Client: The target is a bacterial dihydrodipicolinate reductase N-terminal domain-containing protein.

Target sequence: MKKNIVKIGLIGFGKTGKAVASVLLQNKNFSLKWVMKRSHTLENRNTAEYLGIDSDETGRIYSSETTPIAELLDSQPVDVIIDFSSGTGIYTYG

Starting nanobody: QVQLVETGGGLVQAGGSLRLSCAASGRTISDLALAWFRQAPGTEREFVALIIWEGLTFYADSVKGRFVISRDNDKNMAYLQMNSLKSEDTAIYYCGAYEYSGGVSIIYINKPDYWGQGTQVTVSS

Structure prediction before any mutation:
Amino acid sequence: MKKNIVKIGLIGFGKTGKAVASVLLQNKNFSLKWVMKRSHTLENRNTAEYLGIDSDETGRIYSSETTPIAELLDSQPVDVIIDFSSGTGIYTYG
Amino acid sequence: QVQLVETGGGLVQAGGSLRLSCAASGRTISDLALAWFRQAPGTEREFVALIIWEGLTFYADSVKGRFVISRDNDKNMAYLQMNSLKSEDTAIYYCGAYEYSGGVSIIYINKPDYWGQGTQVTVSS
């Protein structure tokens, strides 16, 4: 029986987004491929290293002002996007 | 179309426990993420707990360690086990559901696609 790892993109990196990222990074059934936030703060930082989590995940933090989400979806495809930003979240995939 | 109906609310003493149930109809919940929200009088509806897929769960800080969200896909049910209840937990509790669409699924946490009508939980001191 083969277990598939679920690939996740996270939009929003406030208090709740950081907590969600921490949970995902500590569960081997999931791979946090990228985090996207609006500002440039923490841009290009490794998410696991920033949060102090011992993980082999290489996912980074991106700014929506620098990187269109379509580029992330093409280069780093995910199965689910979880959006903790405003109710007008940004996505493209299909 | 998905209809959600909450049950299991009631009056309970502080320190006690309740289990809320959310019955879904119209389609199987295996294709849904499920959440609980609550609203006390004079406040905005607030996030309580979320379950995605087989056991990816998230909790509000105020309930972490005391509440457990779960699902039973065979019975088309979601549950919220509430332990160590406090007077601050008094609220109407709502079940919410999020559809998985084709391609990449997108979950807007504060905008469930479906809501139940709510069930009252009252915690007496």
């Amino acid at each position: 029986m083969k277990k598939n790892i679920v690939k996740i993109g996270l939009i929003g990196f406030g208090k709740t987004g950081k907590a969600v990222a921490s949970v995902l990074l500590q569960n081997k059934n999931f791979s946090l491929k990228w985090v996207m936030k609006r500002s440039h703060t923490l841009e290009n930082r490794n998410t696991a290293e920033y949060l102090g989590i011992d993980s082999d995940e290489t996912g980074r933090i991106y700014s929506s002002e620098t990187t269109p989400i379509a580029e992330l979806l093409d280069s780093q495809p995910v199965d689910v996007i979880i959006d903790f930003s405003s109710g007008t979240g940004i996505y493209t995939y299909g | 179309q998905v209809q959600l109906v909450e049950t299991g609310g009631g009056l309970v003493q502080a320190g006690g426990s309740l289990r809320l149930s959310c019955a879904a109809s119209g389609r199987t919940i295996s294709d849904l993420a499920l959440a609980w929200f609550r609203q006390a009088p004079g406040t905005e509806r607030e996030f309580v707990a979320l379950i995605i897929w087989e056991g990816l769960t998230f909790y509000a800080d105020s309930v972490k360690g005391r509440f457990v969200i779960s699902r039973d896909n065979d019975k088309n049910m979601a549950y919220l086990q509430m332990n160590s209840l406090k007077s601050e937990d008094t609220a109407i509790y709502y079940c919410g559901a999020y559809e998985y669409s084709g391609g990449v699924s997108i979950i807007y946490i504060n905008k469930p696609d479906y809501w139940g009508q709510g069930t009252q939980v009252t915690v007496s001191s």

Consultant: All structures and binding changes here come from computer predictions, with nothing measured at the bench.

Client: What does Ile106 to Tyr do in the nanobody's CDR3, numbering sequentially along each chain?

Consultant: Ile106 has no contacts to go by, since the starting design cannot be placed reliably. The variant comes out far ahead in the prediction and becomes the running best. Tyr106 lies against target Ile81 and Asp83 and hydrogen-bonds to Asp83. A ring tipped with a hydroxyl probably suits this mix of greasy and charged neighbors.

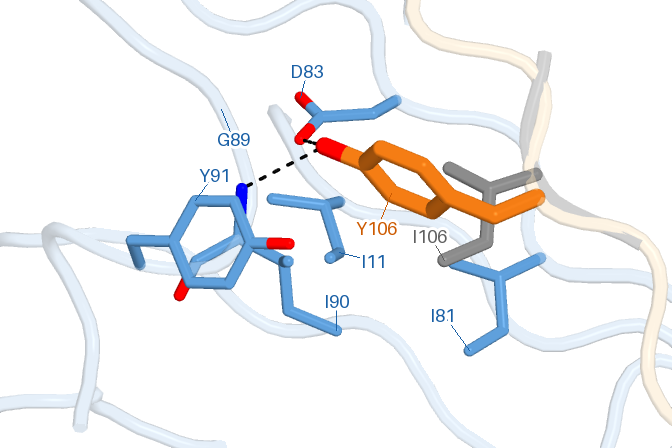
Ile106 to Tyr near target Ile81, Asp83 and Tyr91, with the old side chain gray, the new one orange and target residues blue. The close-ups each come from a single predicted structure, whose polar contacts are dashed; the text follows the consensus of the predictions, so the two can differ.

Client: What about Leu56 to Phe, Gly103 to Asp and Ile107 to Val?

Consultant: Leu56, in CDR2, contacts target Phe30. In CDR3, Gly103 grazes target Asp79, and Ile107 forms backbone hydrogen bonds with target Ile81 and Asp83. The modelled interface deteriorates sharply. Val107 keeps those bonds and Phe56 adds target Leu24 and Ile82, but binder Phe47 and Asp61 lose contacts. The larger ring may shift the binder, or Asp103 may repel Asp79.

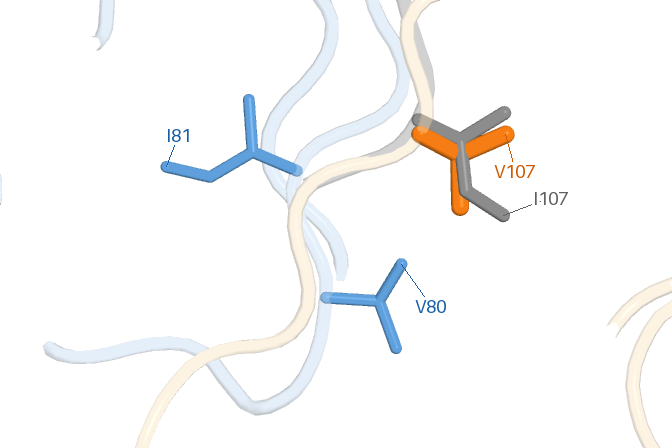
Ile107 to Val beside target Val80 and Ile81.

Client: And Ile52 to Glu, Ser105 to Asn and Tyr106 to Trp?

Consultant: Ile52, in CDR2, touches target Ile82. Ser105 rests on target Val80 and pairs its backbone with Asp79 and Ile81, while Tyr106 has its Asp83 bond. These mutations are expected to hurt badly, and no reliable placement remains. A charge beside hydrophobic Ile82 or extra bulk along the paired backbone could be responsible.

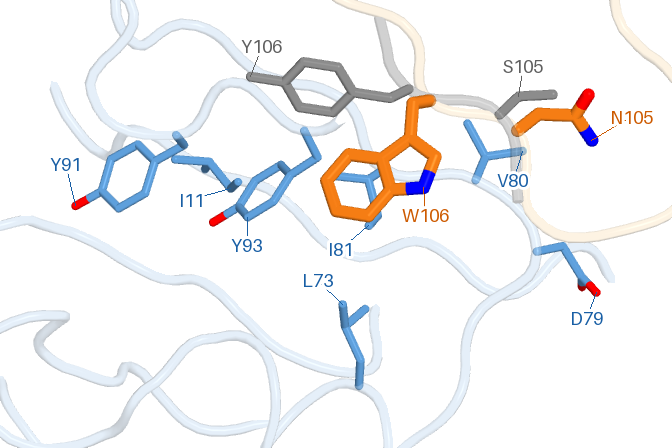
Tyr106 to Trp and Ser105 to Asn near target Asp79, Val80, Ile81 and Tyr91.

Client: How do Phe58 to Val, Val104 to Phe and Tyr106 to Asn fare?

Consultant: Phe58, in CDR2, covers target Val20, Val23, Leu24 and Ile82, while Val104 and Tyr106 share target Ile81. The variant falls far behind in the prediction, its position on the target uncertain. Shrinking both aromatic residues may remove too much nonpolar contact, or Phe104 may not fit.

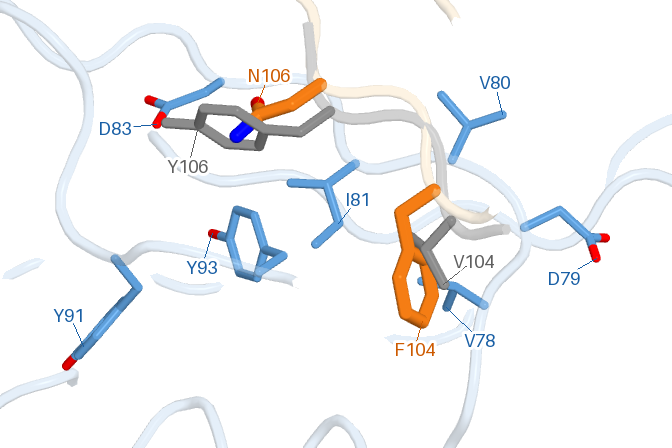
Val104 to Phe and Tyr106 to Asn near target Val78, Ile81 and Asp83.

Client: What happens with Val104 to Leu, Ser105 to Ala and Ile109 to Val?

Consultant: On the target, Val104 touches Ile81, and Ser105 pairs with Asp79 and Ile81. Ile109 contacts Ile82, Asp83 and Phe84, with a backbone bond to Asp83. The modelled interface improves, so all three carry forward. Leu104 now spans target Leu73 and Val78 through Ile81, while Ala105 and Val109 preserve the backbone bonds. Leucine's longer reach is a plausible cause, though it is not isolated.

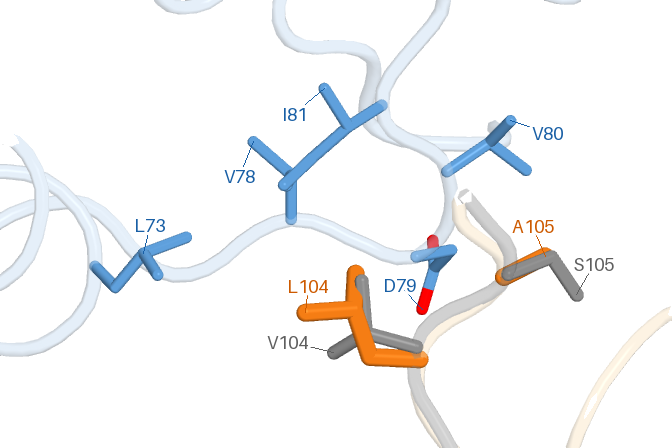
Val104 to Leu and Ser105 to Ala beside target Leu73 and Val78 through Ile81.

Client: Next, Phe58 to Tyr, Tyr108 to Phe and Val109 to Leu?

Consultant: Phe58 sits on the target's hydrophobic patch around Val20, and Val109 on its Asp83 and Phe84. Tyr108 touches target Asp83 and Gly87 through Gly89, hydrogen-bonding to Gly87's backbone. This set is computed to be strongly unfavorable. Tyr58 moves toward target Thr16 and Ala19, leaving Val23, Leu24 and Ile82, perhaps because its hydroxyl resists burial. Phe108 loses the Gly87 bond, and Leu109 keeps its backbone bond but has less contact with Asp83.

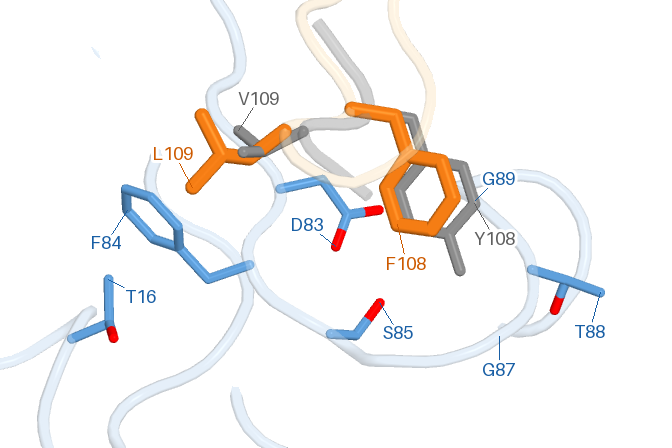
Tyr108 to Phe and Val109 to Leu near target Asp83, Phe84 and Gly87.

Client: What of Trp53 to Lys, Phe58 to Ile and Tyr108 to Gly?

Consultant: Trp53, in CDR2, leans on target Val6, Phe30 and Val80. Phe58 and Tyr108 hold the Val20 patch and Gly87 loop. The variant comes out ahead in the prediction and is the new running best. Lys53 has no lasting contact, Gly108 only brushes target Asp83, and Ile58 retains Val20 and Ile82. Binder Glu54 picks up target Val6. With so much contact lost, the gain is hard to explain, but Tyr108's bond appears dispensable.

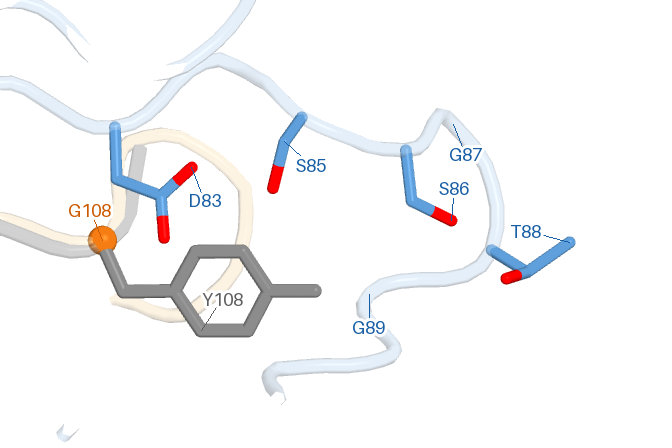
Tyr108 to Gly near target Asp83 and Ser85 through Gly89.

Client: How about Leu104 to Ile, Ala105 to Thr and Tyr106 to Leu?

Consultant: Leu104 covers target Leu73 and Val78 through Ile81, and Ala105 touches Val80. Tyr106 contacts target Ile81, Asp83 and Tyr91. The prediction is essentially level, so the running best stays. Ile104 keeps only Val78 and Ile81, Thr105 keeps the backbone pairing, and Leu106 keeps Ile81 and Tyr91. Tyrosine's bond to Asp83 therefore seems optional in this setting.

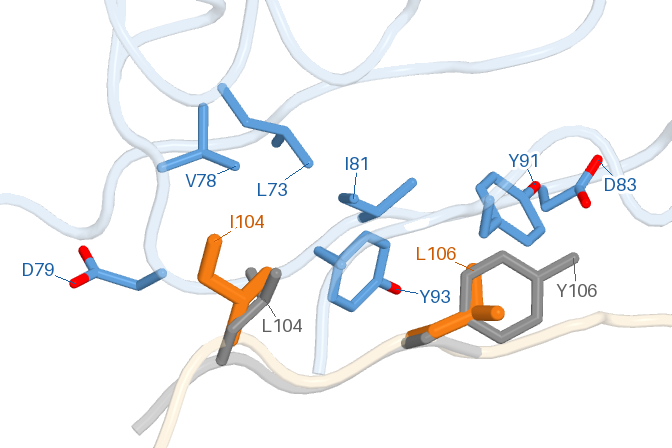
Leu104 to Ile and Tyr106 to Leu near target Val78, Ile81, Asp83 and Tyr91.

Client: And Leu56 to Lys, Ala105 to Val and Ile107 to Thr?

Consultant: Leu56 lies against target Leu24 and Phe30. Ala105 and Ile107 both touch target Val80 and pair with the neighboring backbone. The modelled interface deteriorates severely, with no dependable arrangement left. Putting charged lysine and polar threonine against hydrophobic partners is a likely cost.

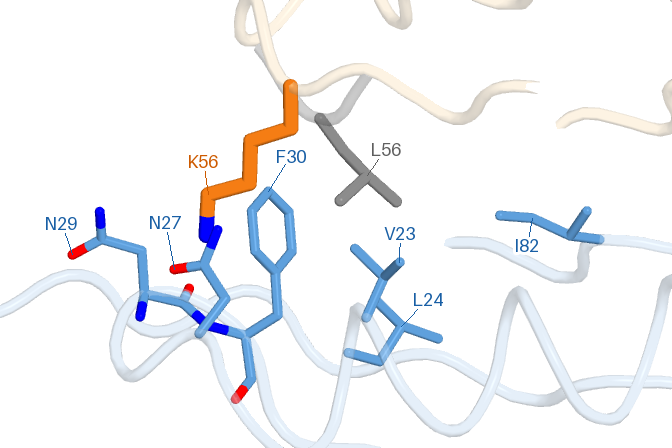
Leu56 to Lys, overlaid on the earlier design's pose, near target Leu24, Asn27 and Phe30.

Client: What comes of Ile52 to Ser, Gly55 to Ile and Leu104 to Met?

Consultant: Ile52 and Gly55, both in CDR2, only skim target Phe30, while Leu104 reaches across to target Leu73. The combination is expected to hurt considerably. Ser52 makes no stable contact, Ile55 meets target Asn29 and Phe30, and Met104 lets go of Leu73 and Val80. Binder Leu56 trades target Leu24 for Ile8, suggesting that replacing flexible glycine may reshape CDR2.

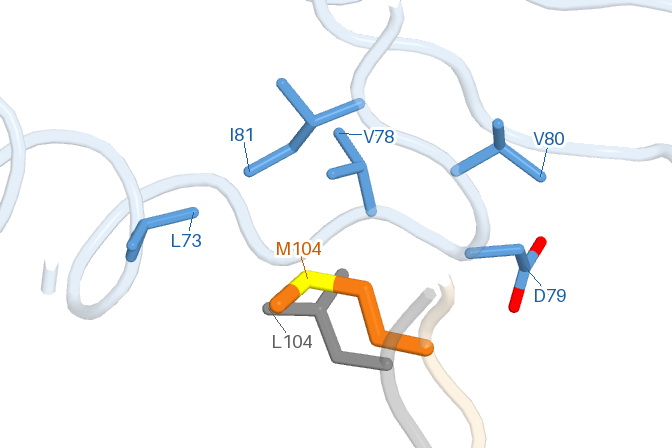
Leu104 to Met beside target Leu73 and Val78 through Ile81.

Client: What does Gly103 to Pro do alone?

Consultant: Gly103 sits at the fringe, lightly touching target Asp79. The mutation is computed to be roughly neutral and is not kept. Pro103 has no persistent contact, though binder Glu54 gains target Phe30. The loop apparently tolerates a rigid residue here.

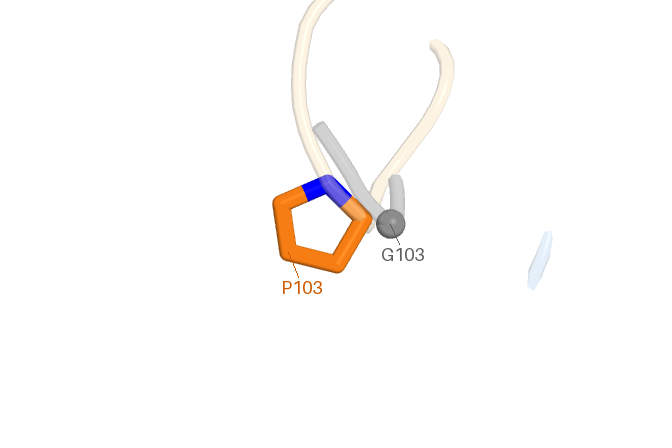
Gly103 to Pro, with no target residue near enough to draw.

Client: And Gly103 to Pro together with Tyr100 to Val and Lys111 to Asn?

Consultant: Gly103 has that faint Asp79 contact, while Tyr100 and Lys111, also in CDR3, have no consistent target partner. This trio is computed to be favorable and joins the running best. Val100 stays off the target, Pro103 brushes its Val78 and Asp79, and Asn111 its Gly87. Since proline alone is neutral, the gain probably needs at least one of the other mutations, but these faint contacts do not explain it.

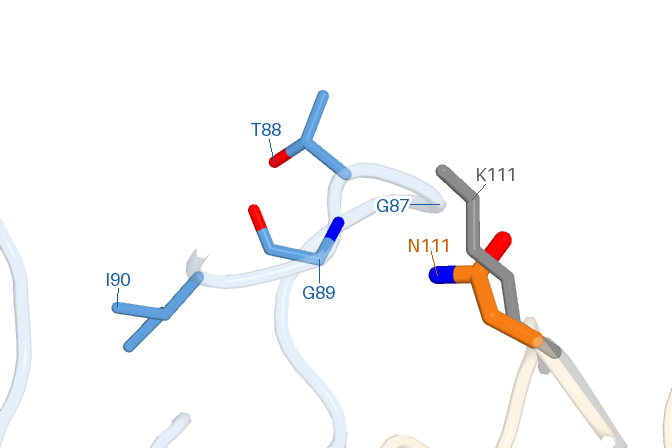
Lys111 to Asn near target Gly87 through Ile90.

Client: What about Glu54 to Val, Leu56 to Tyr and Val109 to His?

Consultant: On the target, Glu54 touches Val6 and Phe30, Leu56 touches Leu24 and Phe30, and Val109 holds Asp83 and Phe84. The variant lands far behind in the prediction and cannot be placed with confidence. Larger, more polar rings may fit poorly where compact hydrocarbon side chains sit.

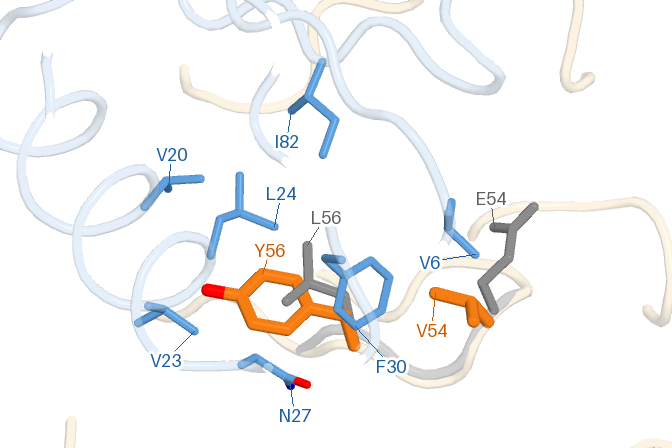
Leu56 to Tyr and Glu54 to Val, overlaid on the earlier design's pose, near target Val6, Leu24 and Phe30.

Client: How do Ile58 to Gly, Leu104 to Met and Ile107 to Asp turn out?

Consultant: Ile58 contacts target Val20, Ile82 and Phe84, Leu104 the patch around Leu73, and Ile107 Val80. The mutations are computed to be highly unfavorable, leaving no trustworthy pose. Glycine probably leaves a hydrophobic surface uncovered, and aspartate would bring a charge beside Val80, in an already acidic stretch.

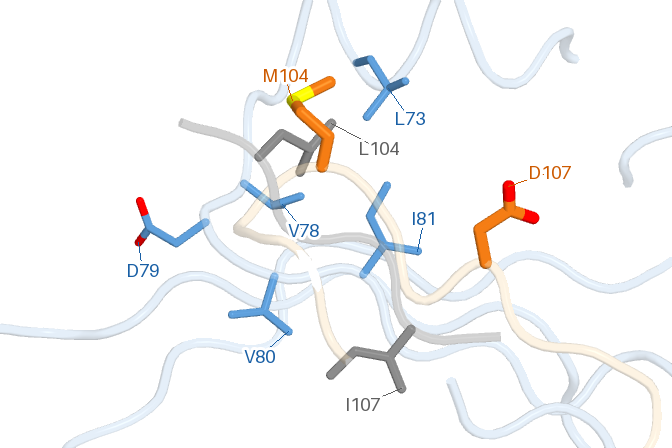
Leu104 to Met and Ile107 to Asp near target Leu73, Asp79, Val80 and Ile81.

Client: And Leu34 to Ile, Leu104 to Ile and Ala105 to Ser?

Consultant: Leu34, in CDR1, has no regular target contact. Leu104 and Ala105 line the target's Val78 to Ile81 stretch. The modelled interface holds about even, and the running best is unchanged. Ile34 stays clear, Ile104 touches only Ile81, and Ser105 keeps alanine's contacts. Leucine's wider reach seems unnecessary here, though new contacts elsewhere, such as binder Asp61 with target Lys15, may compensate.

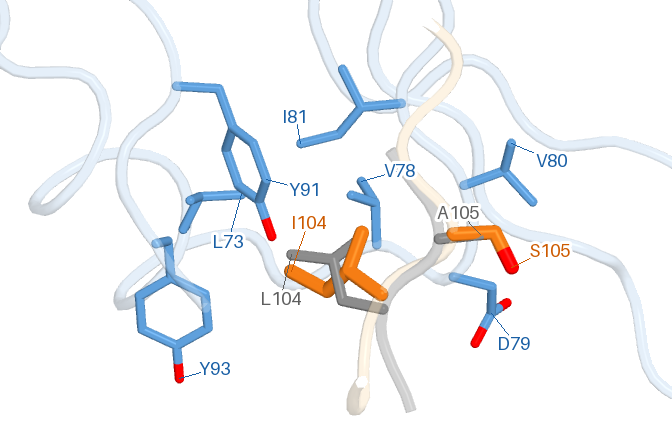
Leu104 to Ile and Ala105 to Ser near target Val78 through Ile81.

Client: What about Leu56 to Tyr, Ile107 to His and Asn110 to Tyr?

Consultant: Leu56 rests on target Leu24 and Phe30, Ile107 on Val80, and Asn110, in CDR3, grazes target Phe84 and Ser85. This variant is expected to hurt greatly and has no credible placement. Rings at 56 and 107 may crowd the hydrophobic face, though the individual effects cannot be separated.

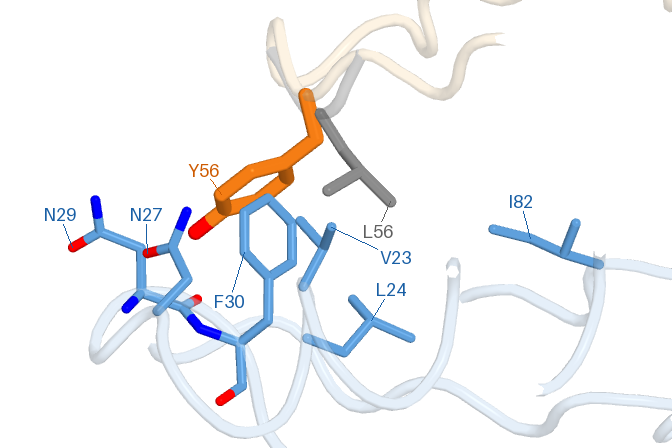
Leu56 to Tyr, overlaid on the earlier design's pose, near target Val23, Leu24 and Phe30.

Client: Which design is best overall?

Consultant: The variant that adds Val100, Pro103 and Asn111. It also carries Lys53, Ile58, Leu104, Ala105, Tyr106, Gly108 and Val109, and comes out far ahead of the start in the prediction, with a confidently modelled interface.

Final sequence: QVQLVETGGGLVQAGGSLRLSCAASGRTISDLALAWFRQAPGTEREFVALIIKEGLTIYADSVKGRFVISRDNDKNMAYLQMNSLKSEDTAIYYCGAYEVSGPLAYIGVNNPDYWGQGTQVTVSS

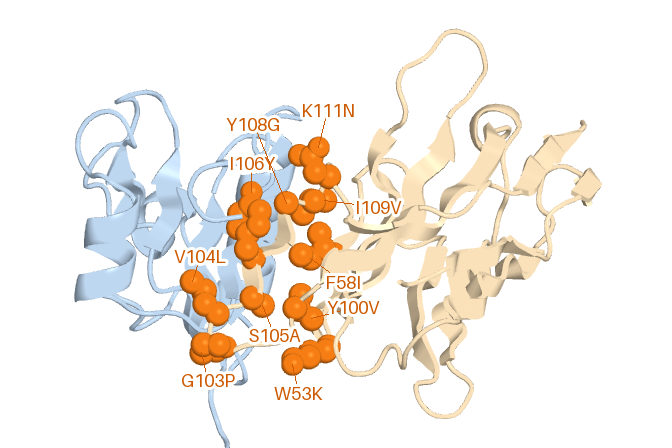
The whole final complex, with the target pale blue, the binder pale orange and side chains that differ from the start as orange spheres.

Client: So what does this target want from a binder?

Consultant: The predictions favor a CDR3 that lies alongside the target's Asp79 to Asp83 stretch like an extra strand, bonded through the backbone at binder positions 105, 107 and 109. They favor a small residue at 105, isoleucine at 107 and valine at 109. Binder 104 takes leucine or isoleucine against target Ile81. Tyrosine at 106 is the only mutation with a large predicted gain on its own, although leucine is tolerated in a later combination.

From CDR2, they favor Leu56 against target Leu24 and Phe30, and Ile58 against Val20, Ile82 and Phe84, with Glu54 touching Val6 and Phe30. Large aromatics at binder 53 and 108 appear unnecessary.

The predictions argue against charges or rings at binder 56 and 107, polar replacements at 52, methionine at 104, and glycine or tyrosine at 58. Each of those appears only alongside other mutations, so the pattern is firmer than any single warning: keep the backbone pairing, and cover the target's hydrophobic face with medium-sized nonpolar side chains.